# Mutating a minibinder against an AbrB family regulator

Our target was an AbrB family transcriptional regulator from Paraburkholderia, possibly a single domain of it.

Target sequence: MKRVYQYKGFQIDVELEPVFTPGTGVKLKAPKGFLVVVQVKTATTGVPLFAPLRLTGDRMNPFPTEAEALMAGFTAGQRMIDDTATV

Starting minibinder: SPFSLARAFREAERRARRSGRRRVSLPVFRIGNTEVYWEMSRRDFRRLRRVARRAPPGERERALRAAVRALLREQ

Backbone model:
């Protein structure tokens, strides 16, 4: 799953990577959680501004839900954009 | 305790010495309970190590933060 967000003239791509219990068939069972990959791009050209970043939840665990994973990814993308503007 | 890039770097260095993996995962910041990582090449990791070693006492955190930002933009 991938969501695209706009923020301050940048595009934030948030991609979720589902995590499954070992030996579990992926199509028939829900994932145990989600890891996140975030990329920030210029809105007009789609040129990446940074190397992709990866996110984990508490204690290096996957996020338990898609909603939490997406929010974390969006928040991280905003932080990267804001830190670029202030430094 | 607040996030420290210098501390994260030392921990990543210890892990990298024990690992044969081609990439090194470096935490770059934290938001609440969310850890944000960059998976970098060992070449880029060695560039950061050089920055950490050359930084004046008390300046390592700032020096590493600037270097990480520069390297992230190079990719």
């Amino acid at each position: 799953m991938k969501r695209v967000y706009q923020y301050k003239g940048f595009q934030i791509d948030v991609e979720l990577e589902p995590v499954f219990t070992p030996g579990t068939g992926v199509k028939l069972k829900a994932p145990k959680g989600f890891l996140v990959v975030v990329q920030v791009k210029t809105a007009t050209t789609g040129v990446p501004l940074f190397a992709p970043l990866r996110l984990t939840g508490d204690r290096m665990n996957p996020f338990p839900t898609e909603a939490e994973a997406l929010m974390a990814g969006f928040t991280a993308g905003q932080r990267m954009i804001d830190d670029t503007a202030t430094v | 305790s607040p996030f420290s890039l210098a501390r994260a770097f030392r921990e990543a260095e210890r892990r990298a010495r024990r690992s044969g993996r081609r990439r090194v995962s470096l935490p770059v910041f934290r938001i609440g309970n969310t850890e944000v990582y960059w998976e970098m090449s060992r070449r880029d990791f060695r560039r950061l190590r050089r920055v950490a070693r050359r930084a004046p006492p008390g300046e390592r955190e700032r020096a590493l933060r600037a270097a990480v930002r520069a390297l992230l933009r190079e990719q």

Every structure and outcome here was predicted by computer, and none was measured.

## V36→I

We began with V36→I, which was predicted to impair binding severely. On the binder's second strand, valine had rested against the target's L53 and L55. Isoleucine kept that arrangement, but elsewhere the binder's F29 lost the target's R79, while its L72 and R73 lost the target's F50. Perhaps the site was so snug that an extra methylene disturbed the wider fit.

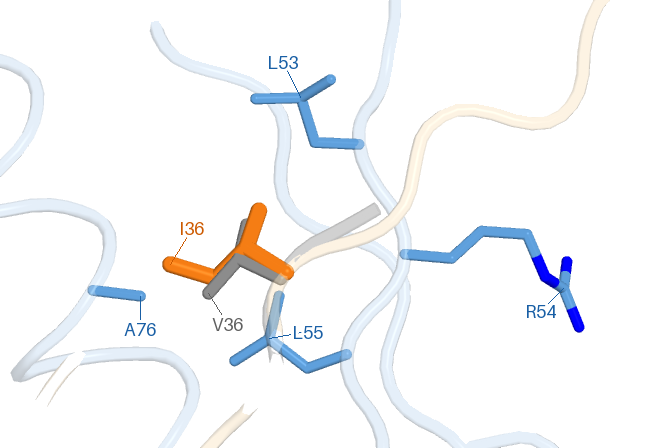
V36→I beside the target's L53, L55 and A76, with the old side chain gray, the new one orange and target residues blue. Only one of the repeated predictions is pictured each time, with dashes for its possible hydrogen bonds; only those that persist from model to model count as bonds in the text.

## L72→R

This candidate underperformed badly in silico. From the binder's third helix, leucine had nestled against the target's F50 and L53 and formed a backbone hydrogen bond with its A51. Arginine merely grazed A51, and the neighboring binder residue R73 let go of F50 too. A charged side chain probably made a poor partner for that hydrophobic patch.

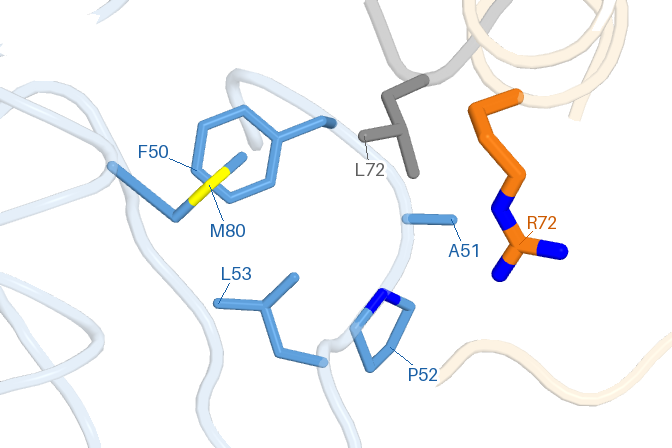
L72→R with the target's F50, A51, L53 and M80.

## E35→Q

E35→Q was expected to reduce affinity sharply. The glutamate's backbone, in the second strand, had paired with the target's T56. Glutamine bonded with the target's D58 instead, and the whole binder shifted, with its F29 leaving the target's M80 and its I31 leaving the target's A76. The mutation preserves size, so the missing charge may have mattered, although no salt bridge was there to explain it.

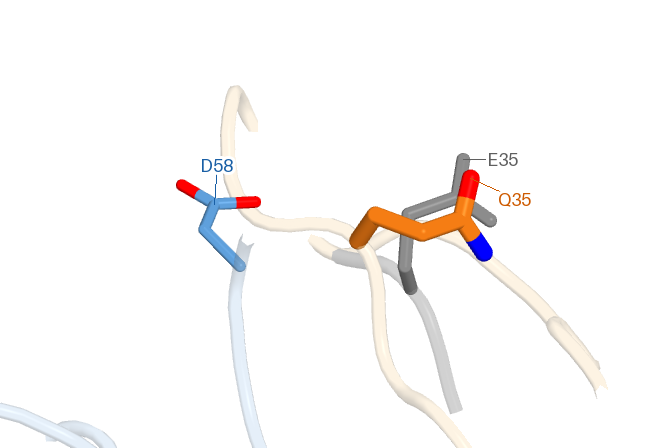
E35→Q near the target's D58, with the old binder laid onto the new pose.

## I31→V/N33→A/R69→Q

Together, these mutations were predicted to impair binding greatly. In the first strand, I31 had covered the target's T75, A76 and R79, whereas valine reached only T75. In the following loop, alanine gave up N33's packing and backbone bond with the target's D58. On the third helix, R69 had touched the target's V87, while glutamine just brushed its D83. All the sites lost something, so we cannot single one out.

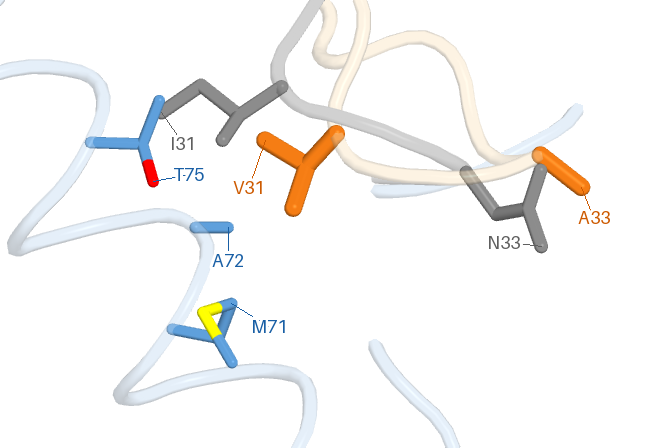
I31→V and N33→A with the target's M71, A72 and T75, the old binder laid onto the new pose.

## V28→A

With V28→A, expected affinity fell steeply. This first-strand valine had only skimmed the target's L53, and alanine made no lasting contact. Yet the binder moved, again pulling its F29 off the target's M80 and its I31 off the target's A76. So faint an original contact hardly explains the result. Valine favors strands more than alanine does, and it may have supported the binder's own fold.

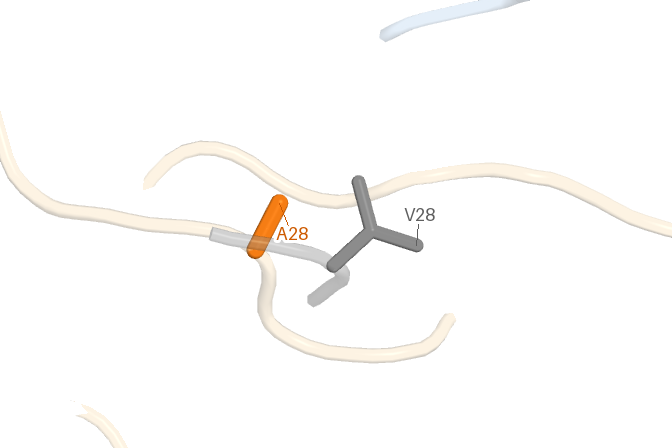
V28→A with the old binder laid onto the new pose and no target residue close enough to be drawn.

## I31→S

The I31→S candidate underperformed the template in silico. Where isoleucine had spanned T75, A76 and R79 on the target's helix, serine scarcely reached R79. The binder's L72 and R73 also came away from the target's F50. A small polar side chain presumably could not cover that surface.

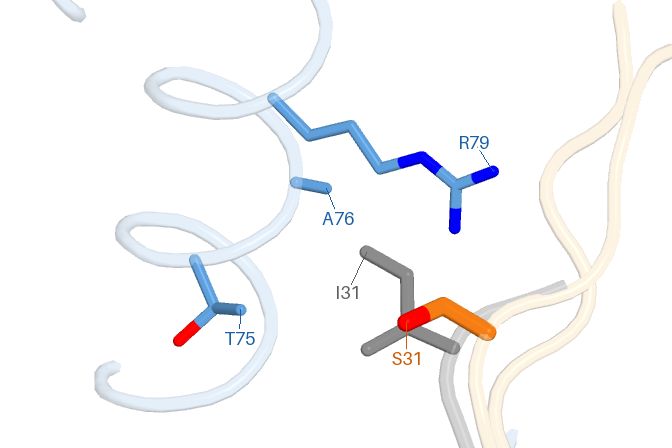
I31→S facing the target's T75, A76 and R79.

## Y37→L

Next came Y37→L, predicted to impair binding heavily. The second-strand tyrosine had bonded through its backbone to the target's R54 and lain against its T56 and M60. Leucine kept all of this and even added packing on R54, so the local contacts do not explain the drop. Farther away, the binder's L72 and R73 lost the target's F50 once more.

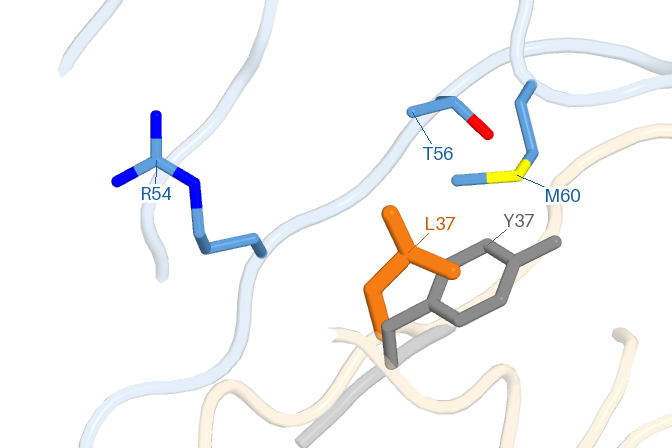
Y37→L alongside the target's R54, T56 and M60.

## V36→E

V36→E was expected to reduce affinity drastically. Valine had sat on the target's L53 and L55, but with glutamate the complex could not be placed reliably, leaving us no new contacts to read. Burying a carboxylate against leucines is costly, which is a likely reason. Recall that even isoleucine fared poorly here, so both size and polarity appeared constrained.

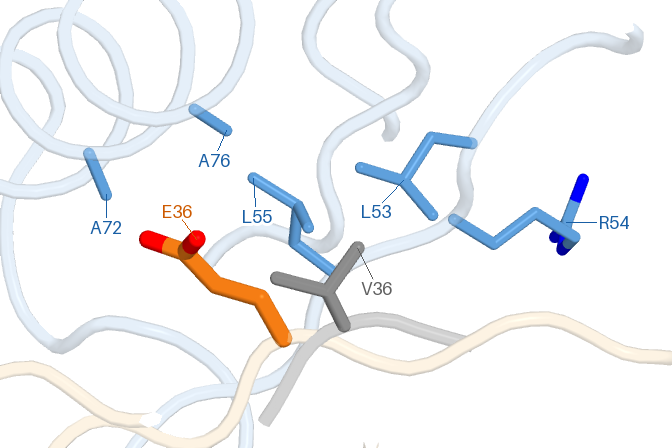
V36→E with the target's L53, L55, A72 and A76.

## E39→N

E39→N was predicted to improve binding, and it became the template. The second-strand glutamate had packed against the target's R54 and formed a salt bridge with it, while asparagine made only glancing contact. The binder's N33 also lost its backbone bond to the target's D58. These losses do not explain the gain, but they suggest that neither interaction was essential. Exposed salt bridges often contribute little, since water solvates both partners well.

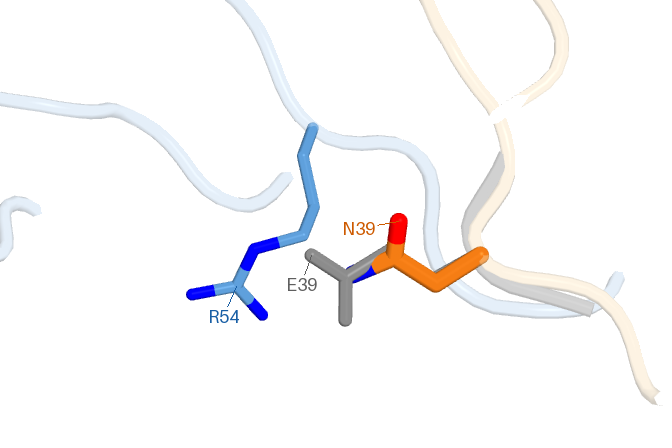
E39→N next to the target's R54.

## T34→L/W38→I/R73→W

Against the new template, this candidate underperformed by a wide margin in silico. In the second strand, T34 had contacted the target's L55 and F63, and W38 its A51 and L53. On the third helix, R73 had leaned on the target's F50. No trustworthy pose emerged after the mutations, so we cannot say which did the harm. Offering different hydrophobic side chains to a hydrophobic surface was evidently not enough.

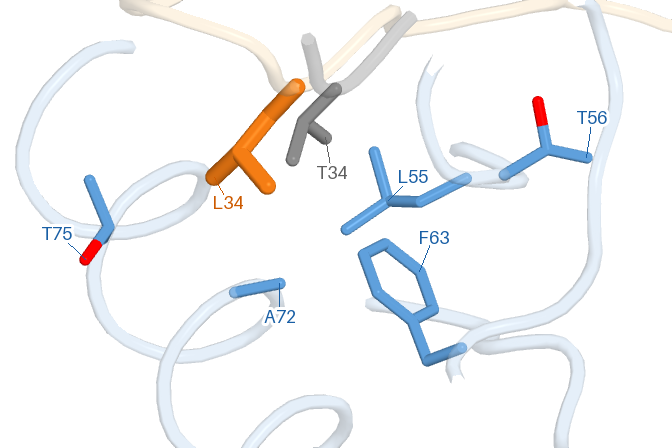
T34→L among the target's L55, F63, A72 and T75.

## N33→R/E35→I/Y37→W

This combination was expected to reduce affinity. Arginine kept position 33 against the target's D58 and restored the backbone bond there. Isoleucine preserved the backbone pairing with the target's T56 but lost the contact E35 now made with its M60. Tryptophan held on to the target's R54, traded L55 for M60 and added a hydrogen bond to T56.

The binder's R30 also gained a salt bridge to the target's D58. However, its F29 lost the target's R79, its I31 lost the target's T75, and its L72 lost the backbone bond to the target's A51. Those losses may have outweighed the new polar contacts.

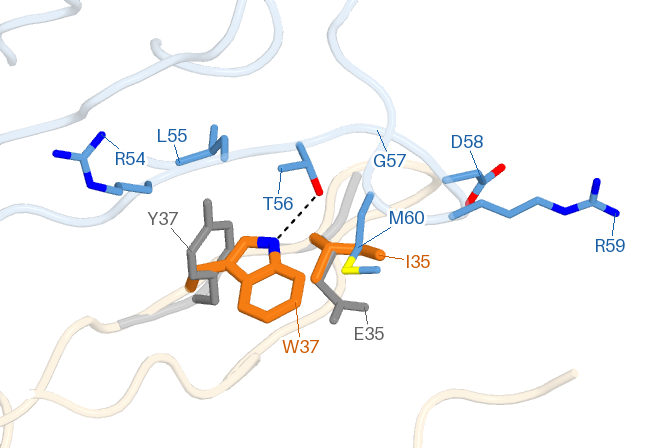
Y37→W and E35→I with the target's R54, T56, D58 and M60.

## F29→M/R69→S/R73→M

Here the candidate was predicted to impair binding. In the first strand, F29 had lain across the target's R79 and M80, and methionine retained only M80. Position 69 had no stable contact before or after. At 73, arginine's packing on the target's F50 dwindled to a light touch on L49 and F50. The binder's I31 also lost the target's T75, although its N33 and Y37 regained earlier contacts. Thinner packing is a plausible cause, but no mutation was isolated.

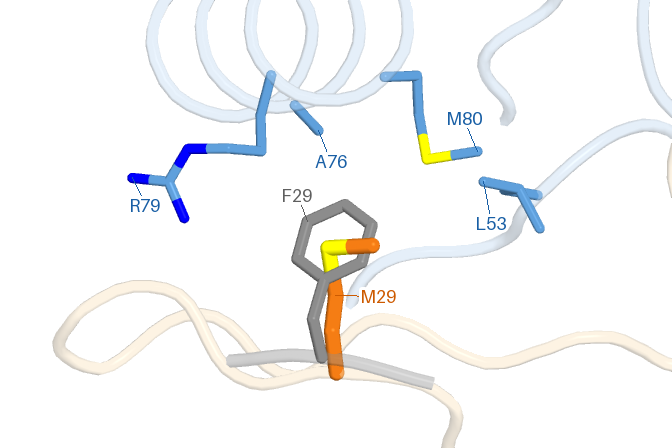
F29→M with the target's A76, R79 and M80.

## F29→W/R65→F/R73→F

These aromatic substitutions underperformed dramatically in silico. F29 had engaged the target's R79 and M80, R73 had engaged its F50, and R65, on the third helix, had no regular partner. The candidate yielded no dependable binding arrangement. The new rings may have crowded the interface or disturbed the binder's helix, though we cannot tell which.

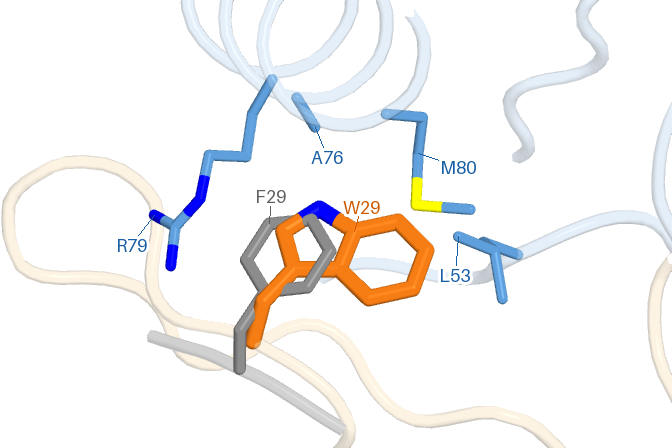
F29→W with the target's A76, R79 and M80, the variant laid onto the earlier design's pose.

## R69→Y

R69→Y was predicted to leave binding essentially unchanged, so the template stayed. The arginine had no persistent target contact in this template. Tyrosine settled against the target's M80, D83 and T84 and hydrogen-bonded to D83. Notice that a fuller interface brought no clear benefit, perhaps because contacts at this edge only repaid the cost of displacing water.

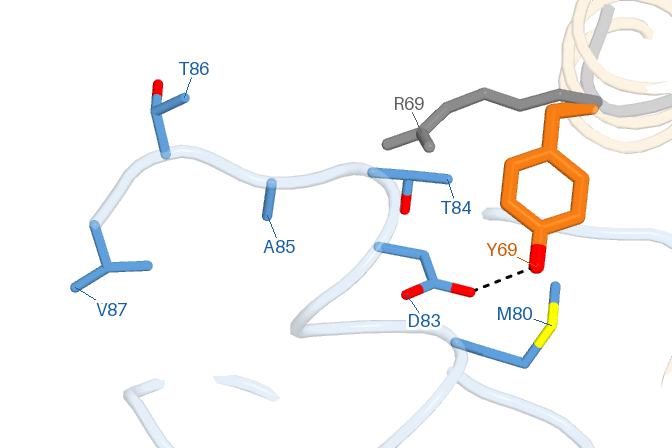
R69→Y beside the target's M80, D83 and T84.

## E35→I

On its own, E35→I was expected to reduce affinity substantially. The backbone bond to the target's T56 survived, but packing on its M60 did not. Around the target's D58, the binder's R30 gained a salt bridge and its N33 exchanged packing for a backbone bond, while the binder's Y37 picked up the target's M60. Since glutamine had also fared badly, the carboxylate itself may matter, possibly by balancing the binder's many arginines.

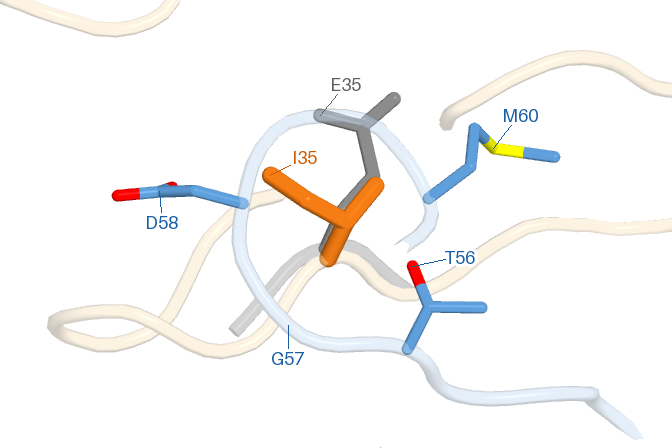
E35→I near the target's T56, D58 and M60.

## N33→R/N39→E/F45→L

This candidate outperformed the template in silico and replaced it. In the loop, arginine kept asparagine's packing on the target's D58 and added a salt bridge. Position 39 returned to glutamate but still only grazed the target's R54, without its original bridge. Position 45, in the second helix, had no steady target contact with either side chain, and the binder's W38 lost the target's A51.

The new charge pair is an attractive explanation, but the mutations arrived together. N33→R had also appeared in an unsuccessful combination, where it formed no such bridge.

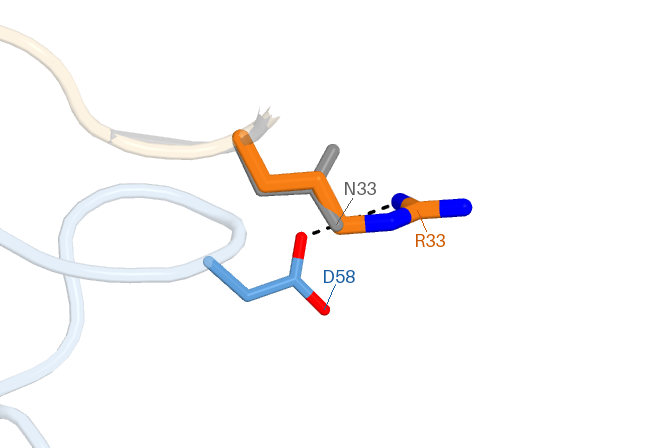
N33→R next to the target's D58.

## I31→M/E35→L/L72→V

These mutations were predicted to impair binding markedly. Methionine kept I31's contacts with the target's T75 and A76 and extended to its R79. Leucine preserved E35's contacts with the target's T56 and M60, though without the charge. Valine retained L72's hold on the target's F50 and A51 but fell short of its L53.

Elsewhere, the binder's R30 gained a backbone hydrogen bond to the target's R79, and its Q75 lost the target's F50. Both the missing acid and the shorter side chain at 72 echo earlier setbacks, although their shares cannot be separated.

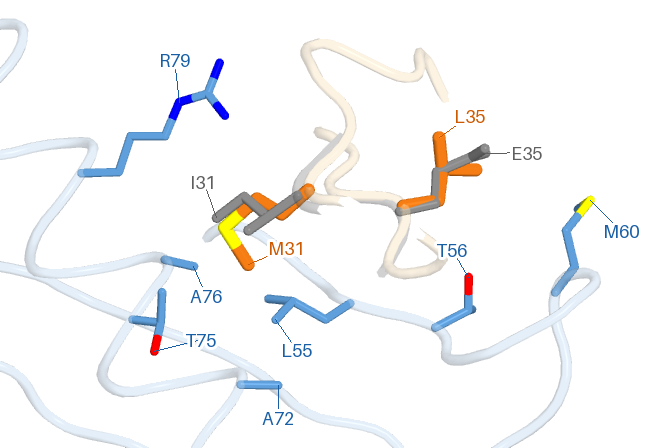
I31→M and E35→L with the target's T56, M60, T75, A76 and R79.

## What this target wants

The best design carried N33→R/F45→L relative to the start, with position 39 back at glutamate. It far outperformed the starting binder in silico, and its interface was predicted with confidence.

Final minibinder: SPFSLARAFREAERRARRSGRRRVSLPVFRIGRTEVYWEMSRRDLRRLRRVARRAPPGERERALRAAVRALLREQ

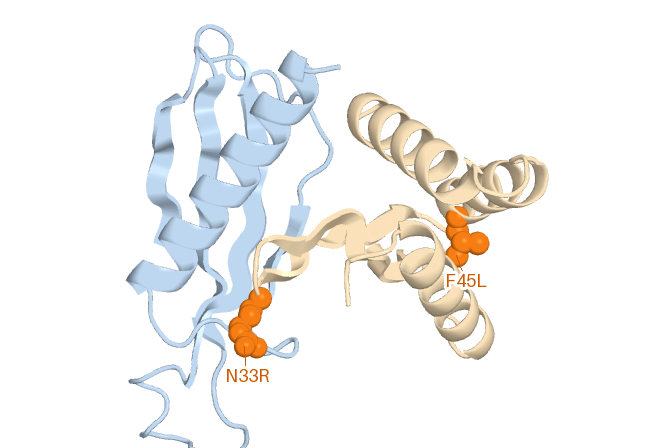
The whole final complex, with the target pale blue, the binder pale orange and side chains that differ from the start as orange spheres.

The predictions favored a binder strand paired with the target's, through backbone bonds from E35 to the target's T56 and from Y37 to the target's R54. Along it, they favored glutamate at 35, tyrosine at 37 and a compact valine at 36 against the target's L53 and L55. The binder's T34 met the target's L55 and F63, but was never varied alone.

On either side, the preference was for well-fitted hydrophobic packing: I31 on the target's T75 and A76, and L72 on its F50 and L53, with a backbone bond to its A51. More tentatively, the predictions supported F29 over the target's R79 and M80, R73 beside its F50, and arginine at 33 opposite its D58. Binder positions 39 and 69 allowed some freedom.

They disfavored charge at binder positions 36 and 72, extra bulk at 36, much smaller side chains at 28 and 31, and loss of the acid at 35. Added contacts were no guarantee of better predicted binding, especially when existing packing loosened elsewhere.